Mutations in an antibody Fv modelled against a head decoration protein

The target is a head decoration protein from Actinomycetes, possibly a single domain of it: MTDIGVYETQFQSENLAWDLSSPGVPFTDGGTLDVSLFTQAQHFAKGYIPAGTVLGKKTSTGLLGPYLNTASDGRETAVGILRASVHVIQPNGTQKAKVGCALLKAFAVISVSKLPFTSATAAAGGYIDTAGQADLPTIFFAA

The starting design is an antibody Fv with a heavy and a light variable domain: VH: QVQLVESGAEVKKPGSSVKVSCKASGGTFERSIISWVRQAPGRGLEWMGRFLIYNDKPNYAQNFPGRVTITADKSTSTVYMELRSLTSDDTAVYYCARKQRGSMEEVWGQGTMVTVSS VL: AIRMTQSPSTLSASVGDRVTITCRASQTIDDYLAWYQQKPGKAPKLLIYDASYLMSGVPSRFSGSGSGTEFTLTISSLQPDDFATYYCQQYYDLTQYTFGQGTRLEIK

This is the structural model for those sequences.
């Protein structure tokens, strides 16, 4: 059994309206989310962290959390954008501590207005701002 | 090599203001976060606030309501901290400290003694 | 604001001793805790960040541990250069960093 109808990100039901890239052009990488760096109410109220979340890396652990320009643990530098939504609340109600993910790092075209978070909806981070755009010079951010 | 040089010691009267400068050299000033921390003689450390150079934005500690203004001049790589309505309780050494975005390395100024006396 | 309480306030010890300084936060701060060393007339020096990670150039006899509300700084074999005042600092609340009151480590 080989792949059929599965995956660029493998999630046809995902809201990827923010990703304006041509298929196969963006450079992606793997990483590990530290779910404890996220806020359930802001980032995974529906049990998942949505695709389009802007990510920063905590220097001490090397693990990914929400980019936040005012952070002081390394997450103040944007390192990529979550490529596919990641479920962090299991069906039995338990929260995962760490979850593997894929992130867009380069050569992507991103609609800022369609990203899942803003400073108003997620004060704890995961949204893009001017400083985060400067951290990702090979990603094009369209209005 | 990153260095921070603060302005010289000051003697002030109660009710006046003081403005301490912190000049940065070396490294990338625009990606710096400059914090201000004070220490009264024989006392502990007290965080006063910071300036996020790239964002051109200060954040102020809540225990100095309306009394602190932090500004930056990118052309001279200098950050200023102004403390208003001085009392004798404001007698302290005032430090600036620099952190680059994405790094845990810190550089501290030499400290500026501010004495408030009648 | 998050209160940081250190104990002891003063600690007398001899060269070669193992010493432990405790810092307690009034609420969880996860691992967002730093330890600073300060010698008289000098600016503070960052030793440890994120509760347990040593800064470059800090001797391995220094270690930190803890998470949540309880944290410790340990010096495994005290050296003459280690007599100083030590401060913990939380940076969990990005709007209001706070320091512990300090622990003065004195030669016995």
């Amino acid at each position: 059994m080989t792949d059929i109808g599965v995956y660029e990100t493998q999630f046809q039901s995902e809201n990827l309206a923010w990703d304006l890239s041509s298929p196969g052009v963006p450079f992606t990488d793997g990483g590990t989310l530290d779910v404890s760096l996220f806020t359930q109410a802001q980032h995974f109220a529906k049990g998942y962290i949505p695709a389009g979340t802007v990510l920063g890396k905590k220097t001490s652990t090397g693990l990914l959390g929400p980019y936040l320009n005012t952070a002081s643990d390394g997450r103040e530098t944007a390192v990529g954008i979550l490529r596919a939504s990641v479920h962090v609340i299991q069906p039995n109600g338990t929260q995962k501590a760490k979850v593997g993910c894929a992130l867009l790092k380069a050569f992507a075209v991103i609609s800022v207005s369609k990203l899942p978070f803003t400073s108003a909806t997620a004060a704890a981070g995961g949204y893009i701002d001017t400083a985060g755009q400067a951290d990702l010079p090979t990603i094009f951010f369209a209005a | 090599q990153v260095q921070l040089v603060e302005s010289g010691a000051e003697v002030k009267k109660p009710g006046s203001s003081v403005k301490v400068s912190c000049k940065a050299s070396g490294g990338t000033f625009e990606r710096s976060i400059i914090s201000w921390v004070r220490q009264a003689p024989g006392r502990g450390l007290e965080w006063m606030g910071r300036f996020l150079i790239y964002n051109d934005k200060p954040n102020y500690a809540q225990n100095f309501p309306g009394r602190v203004t932090i500004t930056a001049d990118k052309s001279t790589s200098t950050v200023y901290m102004e403390l208003r309505s001085l009392t004798s309780d404001d007698t302290a050494v005032y430090y600036c400290a620099r952190k680059q975005r994405g790094s845990m390395e810190e550089v501290w100024g030499q400290g500026t003694m501010v004495t408030v006396s009648s | 604001a998050i209160r940081m309480t250190q104990s002891p306030s003063t600690l007398s010890a001899s060269v070669g001793d193992r010493v432990t300084i405790t810092c307690r936060a009034s609420q969880t701060i996860d691992d967002y805790l730093a330890w600073y060393q300060q010698k008289p007339g000098k600016a503070p020096k960052l030793l440890i960040y994120d509760a347990s990670y040593l800064m470059s150039g800090v001797p391995s006899r220094f270690s930190g541990s803890g998470s949540g509300t309880e944290f410790t700084l340990t010096i495994s074999s005290l050296q003459p250069d280690d007599f100083a005042t030590y401060y913990c600092q939380q940076y969990y609340d990005l709007t209001q960093y706070t320091f512990g009151q300090g622990t003065r480590l004195e030669i016995k």

The site lies mostly on target loops, spanning Thr59 to Thr61 and Leu68 to Thr77. A strand adds Lys58, and helices add Leu37, Ala131 and Asp135. Antibody residues are labelled heavy or light and numbered sequentially along each chain. All structures and binding changes come from computational prediction, with nothing measured in the lab. Each variant is made from, and compared with, the best design so far, called the baseline.

Light Y49F removes the hydroxyl from a framework tyrosine just before CDR-L2. The starting design has no reliable pose, so the tyrosine has no contacts to report. The variant ranks about the same and is not kept. Phe49 rests against target Ser60, but that contact evidently offers no overall advantage.

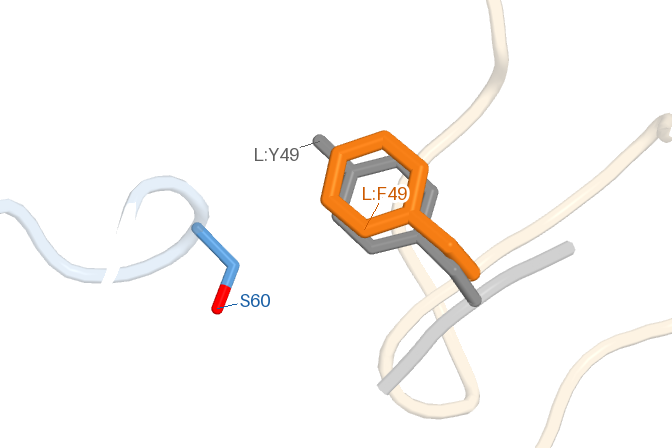
Light Y49F is shown near target Ser60, with the old side chain in gray, the new one in orange and target residues in blue. Only one of the repeated predictions is pictured each time, with dashes for its possible hydrogen bonds; the text follows the consensus of the predictions, so the two can differ.

Light Y97H puts a smaller, more polar ring in CDR-L3, again with no dependable starting contacts for comparison. Predicted binding is far stronger, and this variant becomes the baseline. His97 only grazes target Ser72, too little to explain the gain. The smaller ring may allow the surrounding antibody loops to settle against the target.

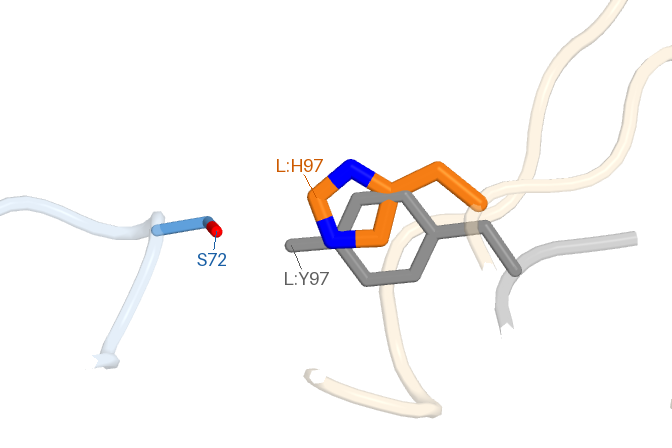
Light Y97H is shown with target Ser72.

Light Y32R replaces a CDR-L1 tyrosine that packs against target Lys58 and Asp73 and hydrogen bonds to Asp73. The variant ranks far worse and is dropped. The model no longer places the antibody with confidence. Arginine could in principle pair with Asp73, but it lacks the aromatic ring and brings positive charge close to Lys58, either of which may be the problem.

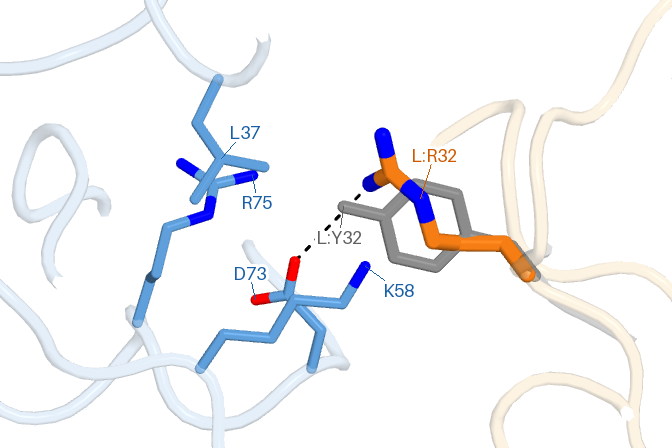
Light Y32R is shown among target Leu37, Lys58, Asp73 and Arg75.

Light Y49M substitutes a flexible side chain for the framework tyrosine, which in this baseline lies against target Ser60. The mutation is predicted to be harmless but no help, so the tyrosine stays. Met49 makes only glancing contact with target Ser72, while heavy Met104 gains packing against target Thr59. An aromatic ring thus appears dispensable at light position 49.

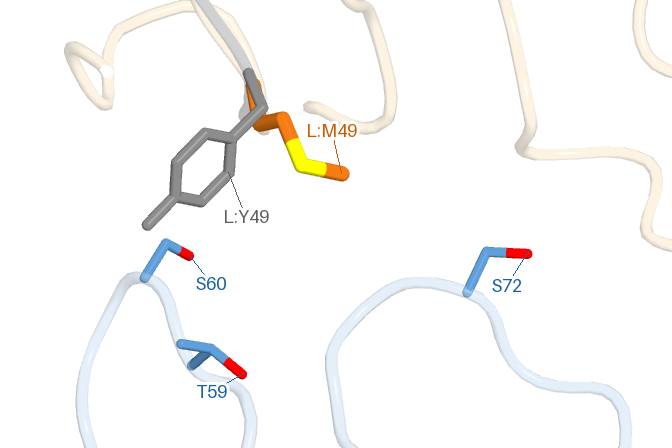
Light Y49M is shown with target Thr59, Ser60 and Ser72.

Heavy R101K/light L94D changes both CDR3 loops. Heavy Arg101 forms a salt bridge with target Asp135, hydrogen bonds to Asn69 and the Glu76 backbone, and packs against Glu76. Light Leu94 sits against target Ala71. Together the mutations are predicted to improve binding, and both enter the baseline.

Heavy Lys101 keeps the salt bridge and lies along target Glu76 and Thr77, while light Asp94 contacts Thr70. Heavy Tyr54 gives up target Ala131 and Ala134 and gains a hydrogen bond to the Asn69 backbone. Lysine may supply the charge while leaving more room around Asn69, and aspartate may suit the polar loop better than leucine. Neither mutation is tested alone, so the gain belongs to the pair.

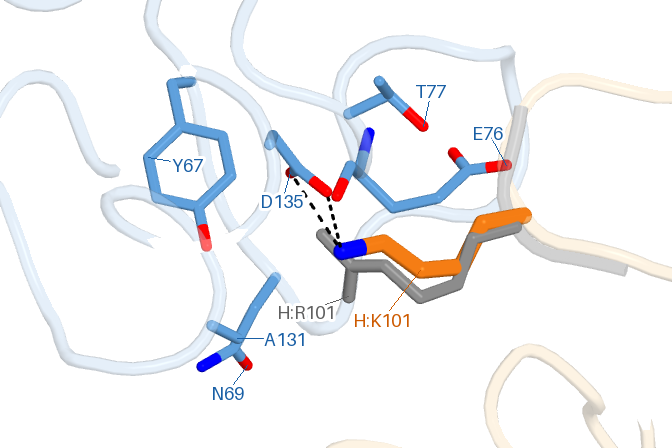
Heavy R101K is shown with target Tyr67, Asn69, Glu76, Thr77, Ala131 and Asp135.

Light D31Y exchanges a CDR-L1 aspartate, which forms a salt bridge with target Lys58, for an aromatic residue. By the model, this variant is much less likely to bind, and it is set aside. No reliable pose remains. A neutral, bulky tyrosine cannot pair with the lysine's charge, which suggests that the salt bridge helps anchor the light chain.

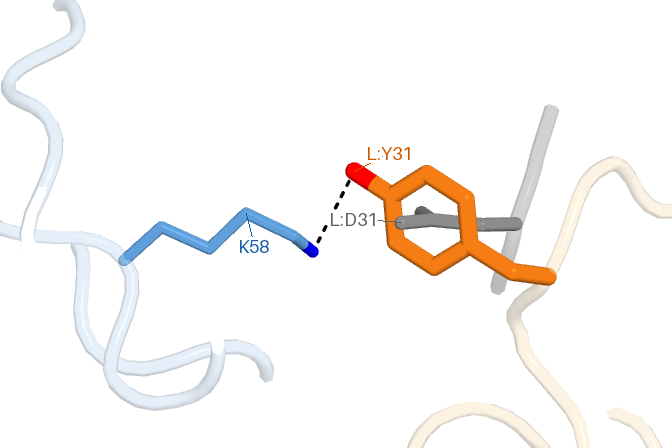
Light D31Y is shown beside target Lys58.

Heavy R31Y alters CDR-H1, where the arginine makes a salt bridge with target Asp135. Predicted binding is far weaker, and the arginine is retained. The placement of the antibody becomes uncertain. Heavy Lys101 also pairs with Asp135 in the baseline, but it apparently cannot compensate when the arginine gives way to an uncharged ring.

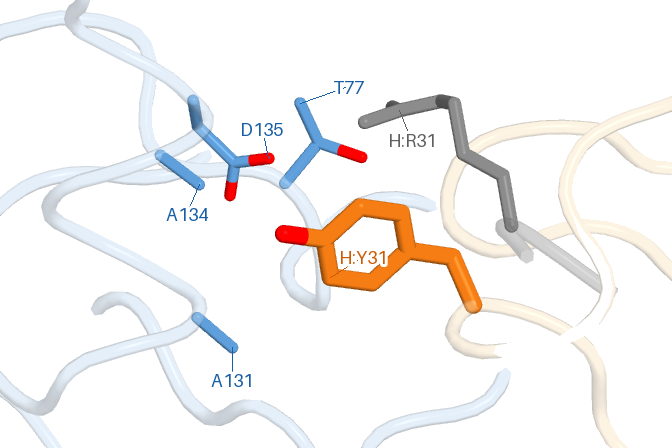
Heavy R31Y is shown with target Thr77, Ala131, Ala134 and Asp135.

Heavy G102Y adds a large side chain to a CDR-H3 glycine whose backbone hydrogen bonds to target Thr59 and Glu76. The variant ranks far below the baseline and is discarded. It yields no trustworthy pose. Glycine probably lets the main chain approach the target closely, in a space or conformation that tyrosine cannot adopt.

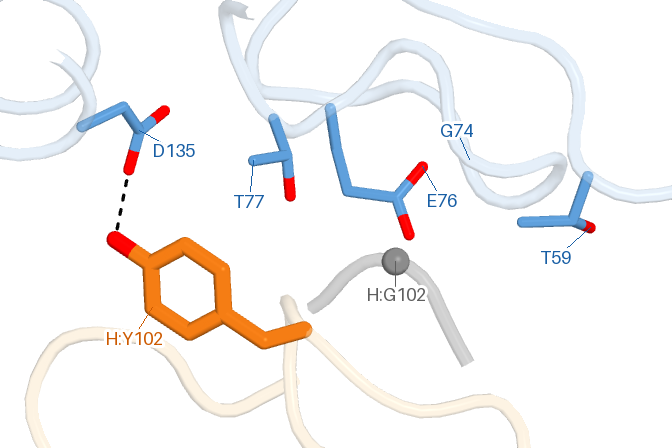
Heavy G102Y is shown with target Thr59, Gly74, Glu76, Thr77 and Asp135.

Light Y49W enlarges the framework ring that rests on target Ser60. The mutation is predicted to impair binding severely and is not carried forward. Trp49 packs against both target Thr59 and Ser60. Light Tyr53 gains a hydrogen bond to the Ser60 backbone, and heavy Lys101 gains one to Asn69. Meanwhile, heavy Tyr54 trades its bond to the Asn69 backbone for packing on Ala131, and light Asp94 loses contact with Thr70. Since phenylalanine and methionine are neutral here on earlier baselines, the likely fault is bulk: the indole may nudge the antibody out of its preferred fit despite the added contacts.

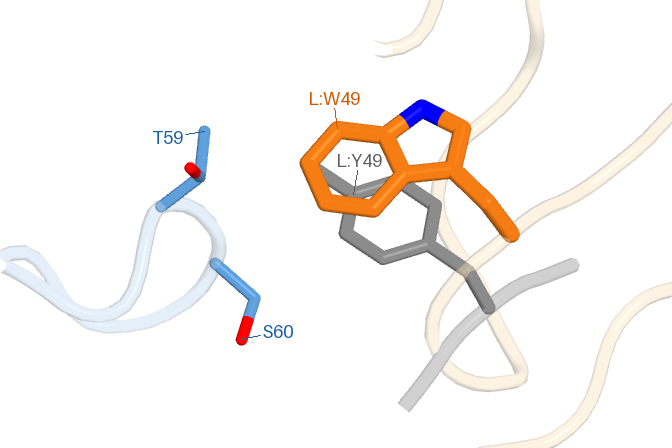
Light Y49W is shown with target Thr59 and Ser60.

Heavy L52N/light D31Y replaces a CDR-H2 leucine that packs against target Thr70, along with the aspartate paired with target Lys58. The combination ranks far worse, leaving the baseline unchanged. The model finds no convincing arrangement of the complex. Light D31Y has this effect alone, so the result shows only that heavy L52N does not rescue it.

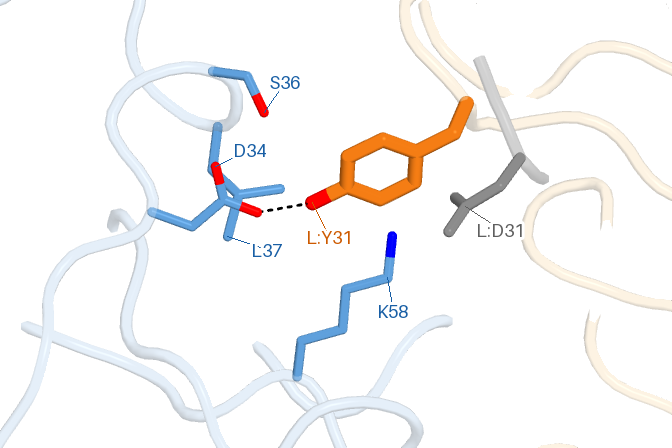
The light D31Y mutation of this variant is shown with target Asp34, Ser36, Leu37 and Lys58.

Heavy R50H shortens a CDR-H2 residue that hydrogen bonds to the target Thr70 backbone and to Ser72. The mutation is predicted to be very harmful and is rejected. The pose is no longer well defined. Histidine can form hydrogen bonds, but it probably lacks the reach and the spread of donors with which arginine holds this loop.

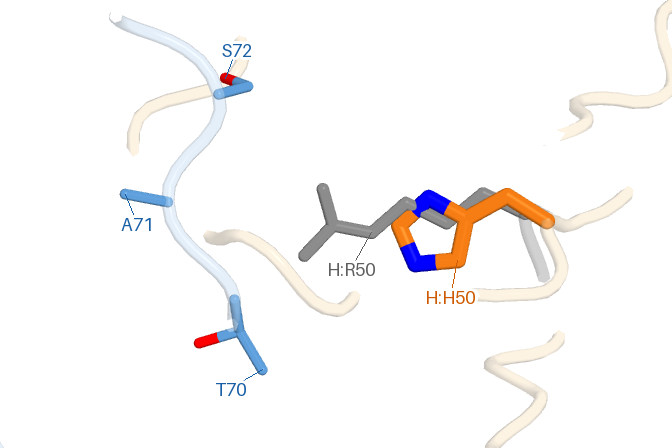
Heavy R50H is shown with target Thr70, Ala71 and Ser72.

Heavy N55K lengthens and charges a CDR-H2 residue that hydrogen bonds to target Asn69. Predicted binding is essentially unchanged, and the baseline keeps asparagine. Lys55 packs against Asn69 in place of the hydrogen bond. Either that bond contributes little or the new packing offsets its loss.

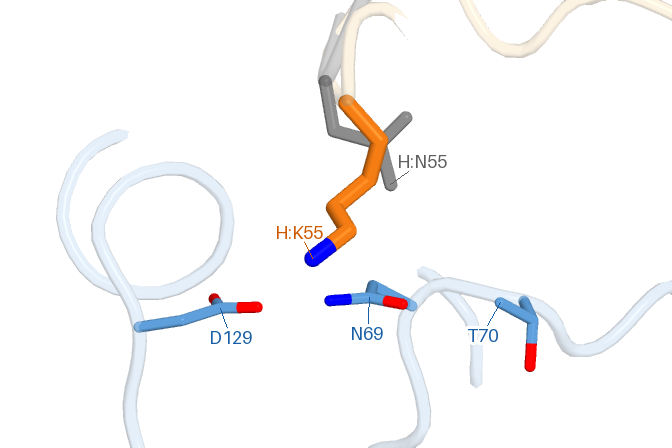
Heavy N55K is shown with target Asn69, Thr70 and Asp129.

Heavy Q100E converts an amide to an acid at a CDR-H3 position with no persistent target contact. The variant ranks better and becomes the baseline. Glu100 makes no persistent contact either, so the contacts do not explain the gain. Lying between heavy Lys99 and Lys101, its negative charge might help stabilize the loop.

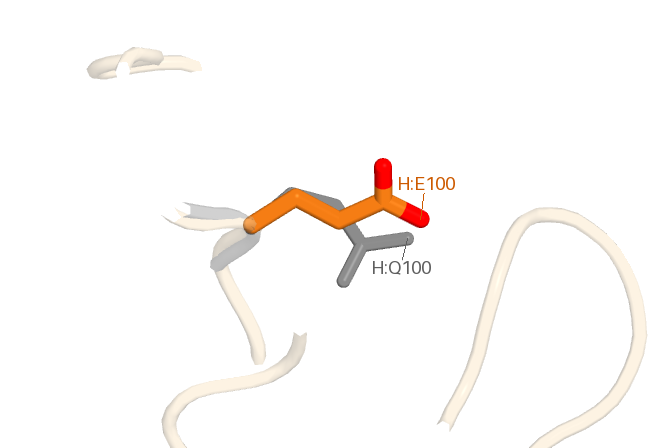
Heavy Q100E is shown with no target residue close enough to be drawn.

Heavy G102P/light T95E changes the glycine that bonds through its backbone to target Thr59 and Glu76, plus a CDR-L3 threonine with no lasting target contact. By the model, the variant is far less likely to bind, and neither mutation is kept. The pose shifts, and heavy Pro102 packs against target Thr77 without the glycine's hydrogen bonds. Light Glu95 still has no steady partner. Heavy Tyr54 loses its bond to the Asn69 backbone and contacts Ala131. Proline is the likelier cause, although this pair alone cannot establish that.

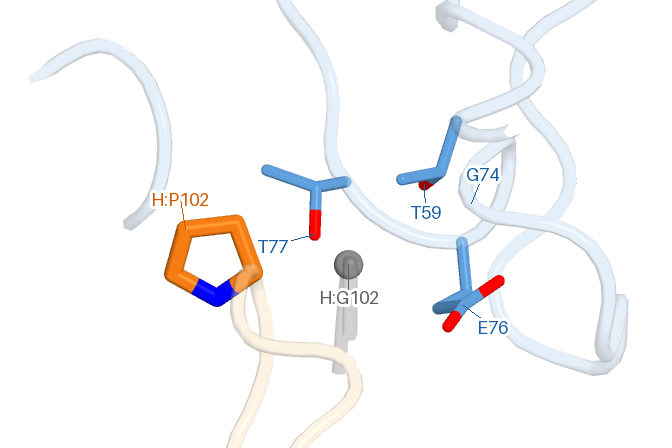
The heavy G102P mutation of this variant is shown with target Thr59, Gly74, Glu76 and Thr77.

Light D31R/Y32F alters neighboring CDR-L1 residues. Asp31 pairs with target Lys58, while Tyr32 packs against Lys58 and Asp73 and hydrogen bonds to the latter. Predicted binding is much weaker, and the baseline stands. The complex cannot be modelled with confidence. Arginine probably repels Lys58, and phenylalanine lacks the hydroxyl for bonding to Asp73, but their separate costs are unknown.

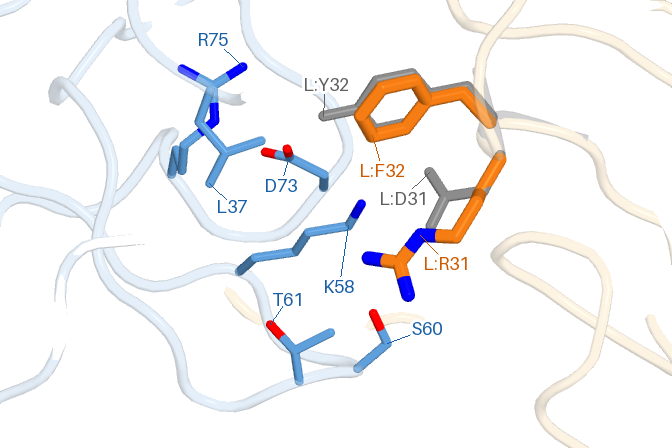
Light D31R/Y32F is laid onto the baseline pose, with target Leu37, Lys58, Ser60, Thr61, Asp73 and Arg75.

Heavy G102P, on its own, again replaces the glycine bonded to target Thr59 and Glu76. It ranks far worse and is not adopted. Pro102 lies against target Thr77, and the backbone hydrogen bonds are gone. Heavy Tyr54 leaves Asn69 for Thr130 and Ala131, while heavy Leu52 gains contact with Asn69. Proline is therefore enough to produce a large loss without light T95E. It has no backbone NH and restricts the main chain. Taken with the tyrosine result, this suggests that the position needs glycine's small size and flexibility.

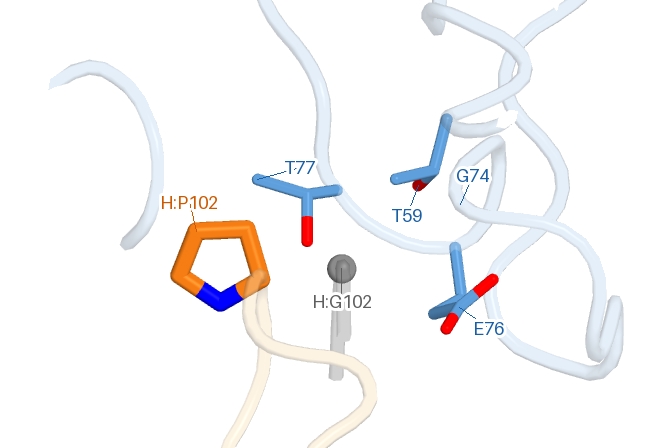
Heavy G102P alone is shown with target Thr59, Gly74, Glu76 and Thr77.

The best design carries heavy Q100E/R101K and light L94D/Y97H. It ranks far better than the start and has a confidently predicted interface. Its sequence is: VH: QVQLVESGAEVKKPGSSVKVSCKASGGTFERSIISWVRQAPGRGLEWMGRFLIYNDKPNYAQNFPGRVTITADKSTSTVYMELRSLTSDDTAVYYCARKEKGSMEEVWGQGTMVTVSS VL: AIRMTQSPSTLSASVGDRVTITCRASQTIDDYLAWYQQKPGKAPKLLIYDASYLMSGVPSRFSGSGSGTEFTLTISSLQPDDFATYYCQQYYDDTQHTFGQGTRLEIK

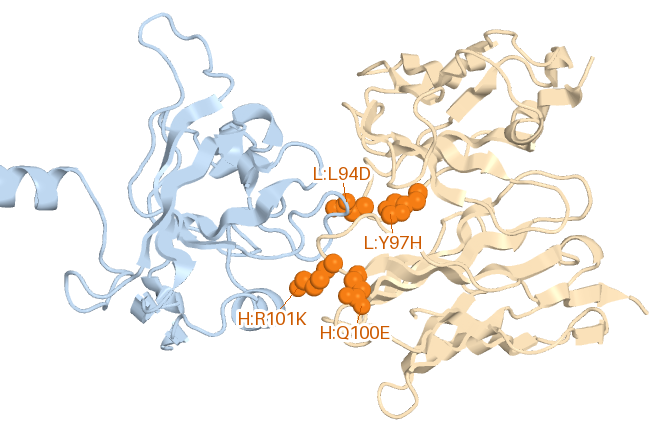
The final complex is shown with the target in pale blue, the antibody in pale orange and the side chains that differ from the start as orange spheres.

The predictions favor a largely polar binder that matches the target's charges. Target Asp135 is met by positive side chains at heavy Arg31 and Lys101, Glu76 by heavy Lys99, and Lys58 by an acid at light Asp31. Light Tyr32 supplies a ring and a hydrogen bond for Asp73. The loop from Asn69 to Ser72 is held by the long donor side chain of heavy Arg50, supported by heavy Leu52, Tyr54 and Asn55 and light Asp94. Heavy Gly102 brings its backbone up to Thr59 and Glu76, and light Tyr49, Asp50 and Tyr53 gather around Ser60. Histidine at light 97 and glutamate at heavy 100 are favored despite little or no direct contact.

The model tolerates lysine at heavy 55 and phenylalanine or methionine at light 49. It disfavors trading the salt bridge at position 31 of either chain for tyrosine, placing arginine beside target Lys58, shortening heavy Arg50 to histidine, enlarging light 49 to tryptophan, and replacing heavy Gly102 with a bulky or rigid residue.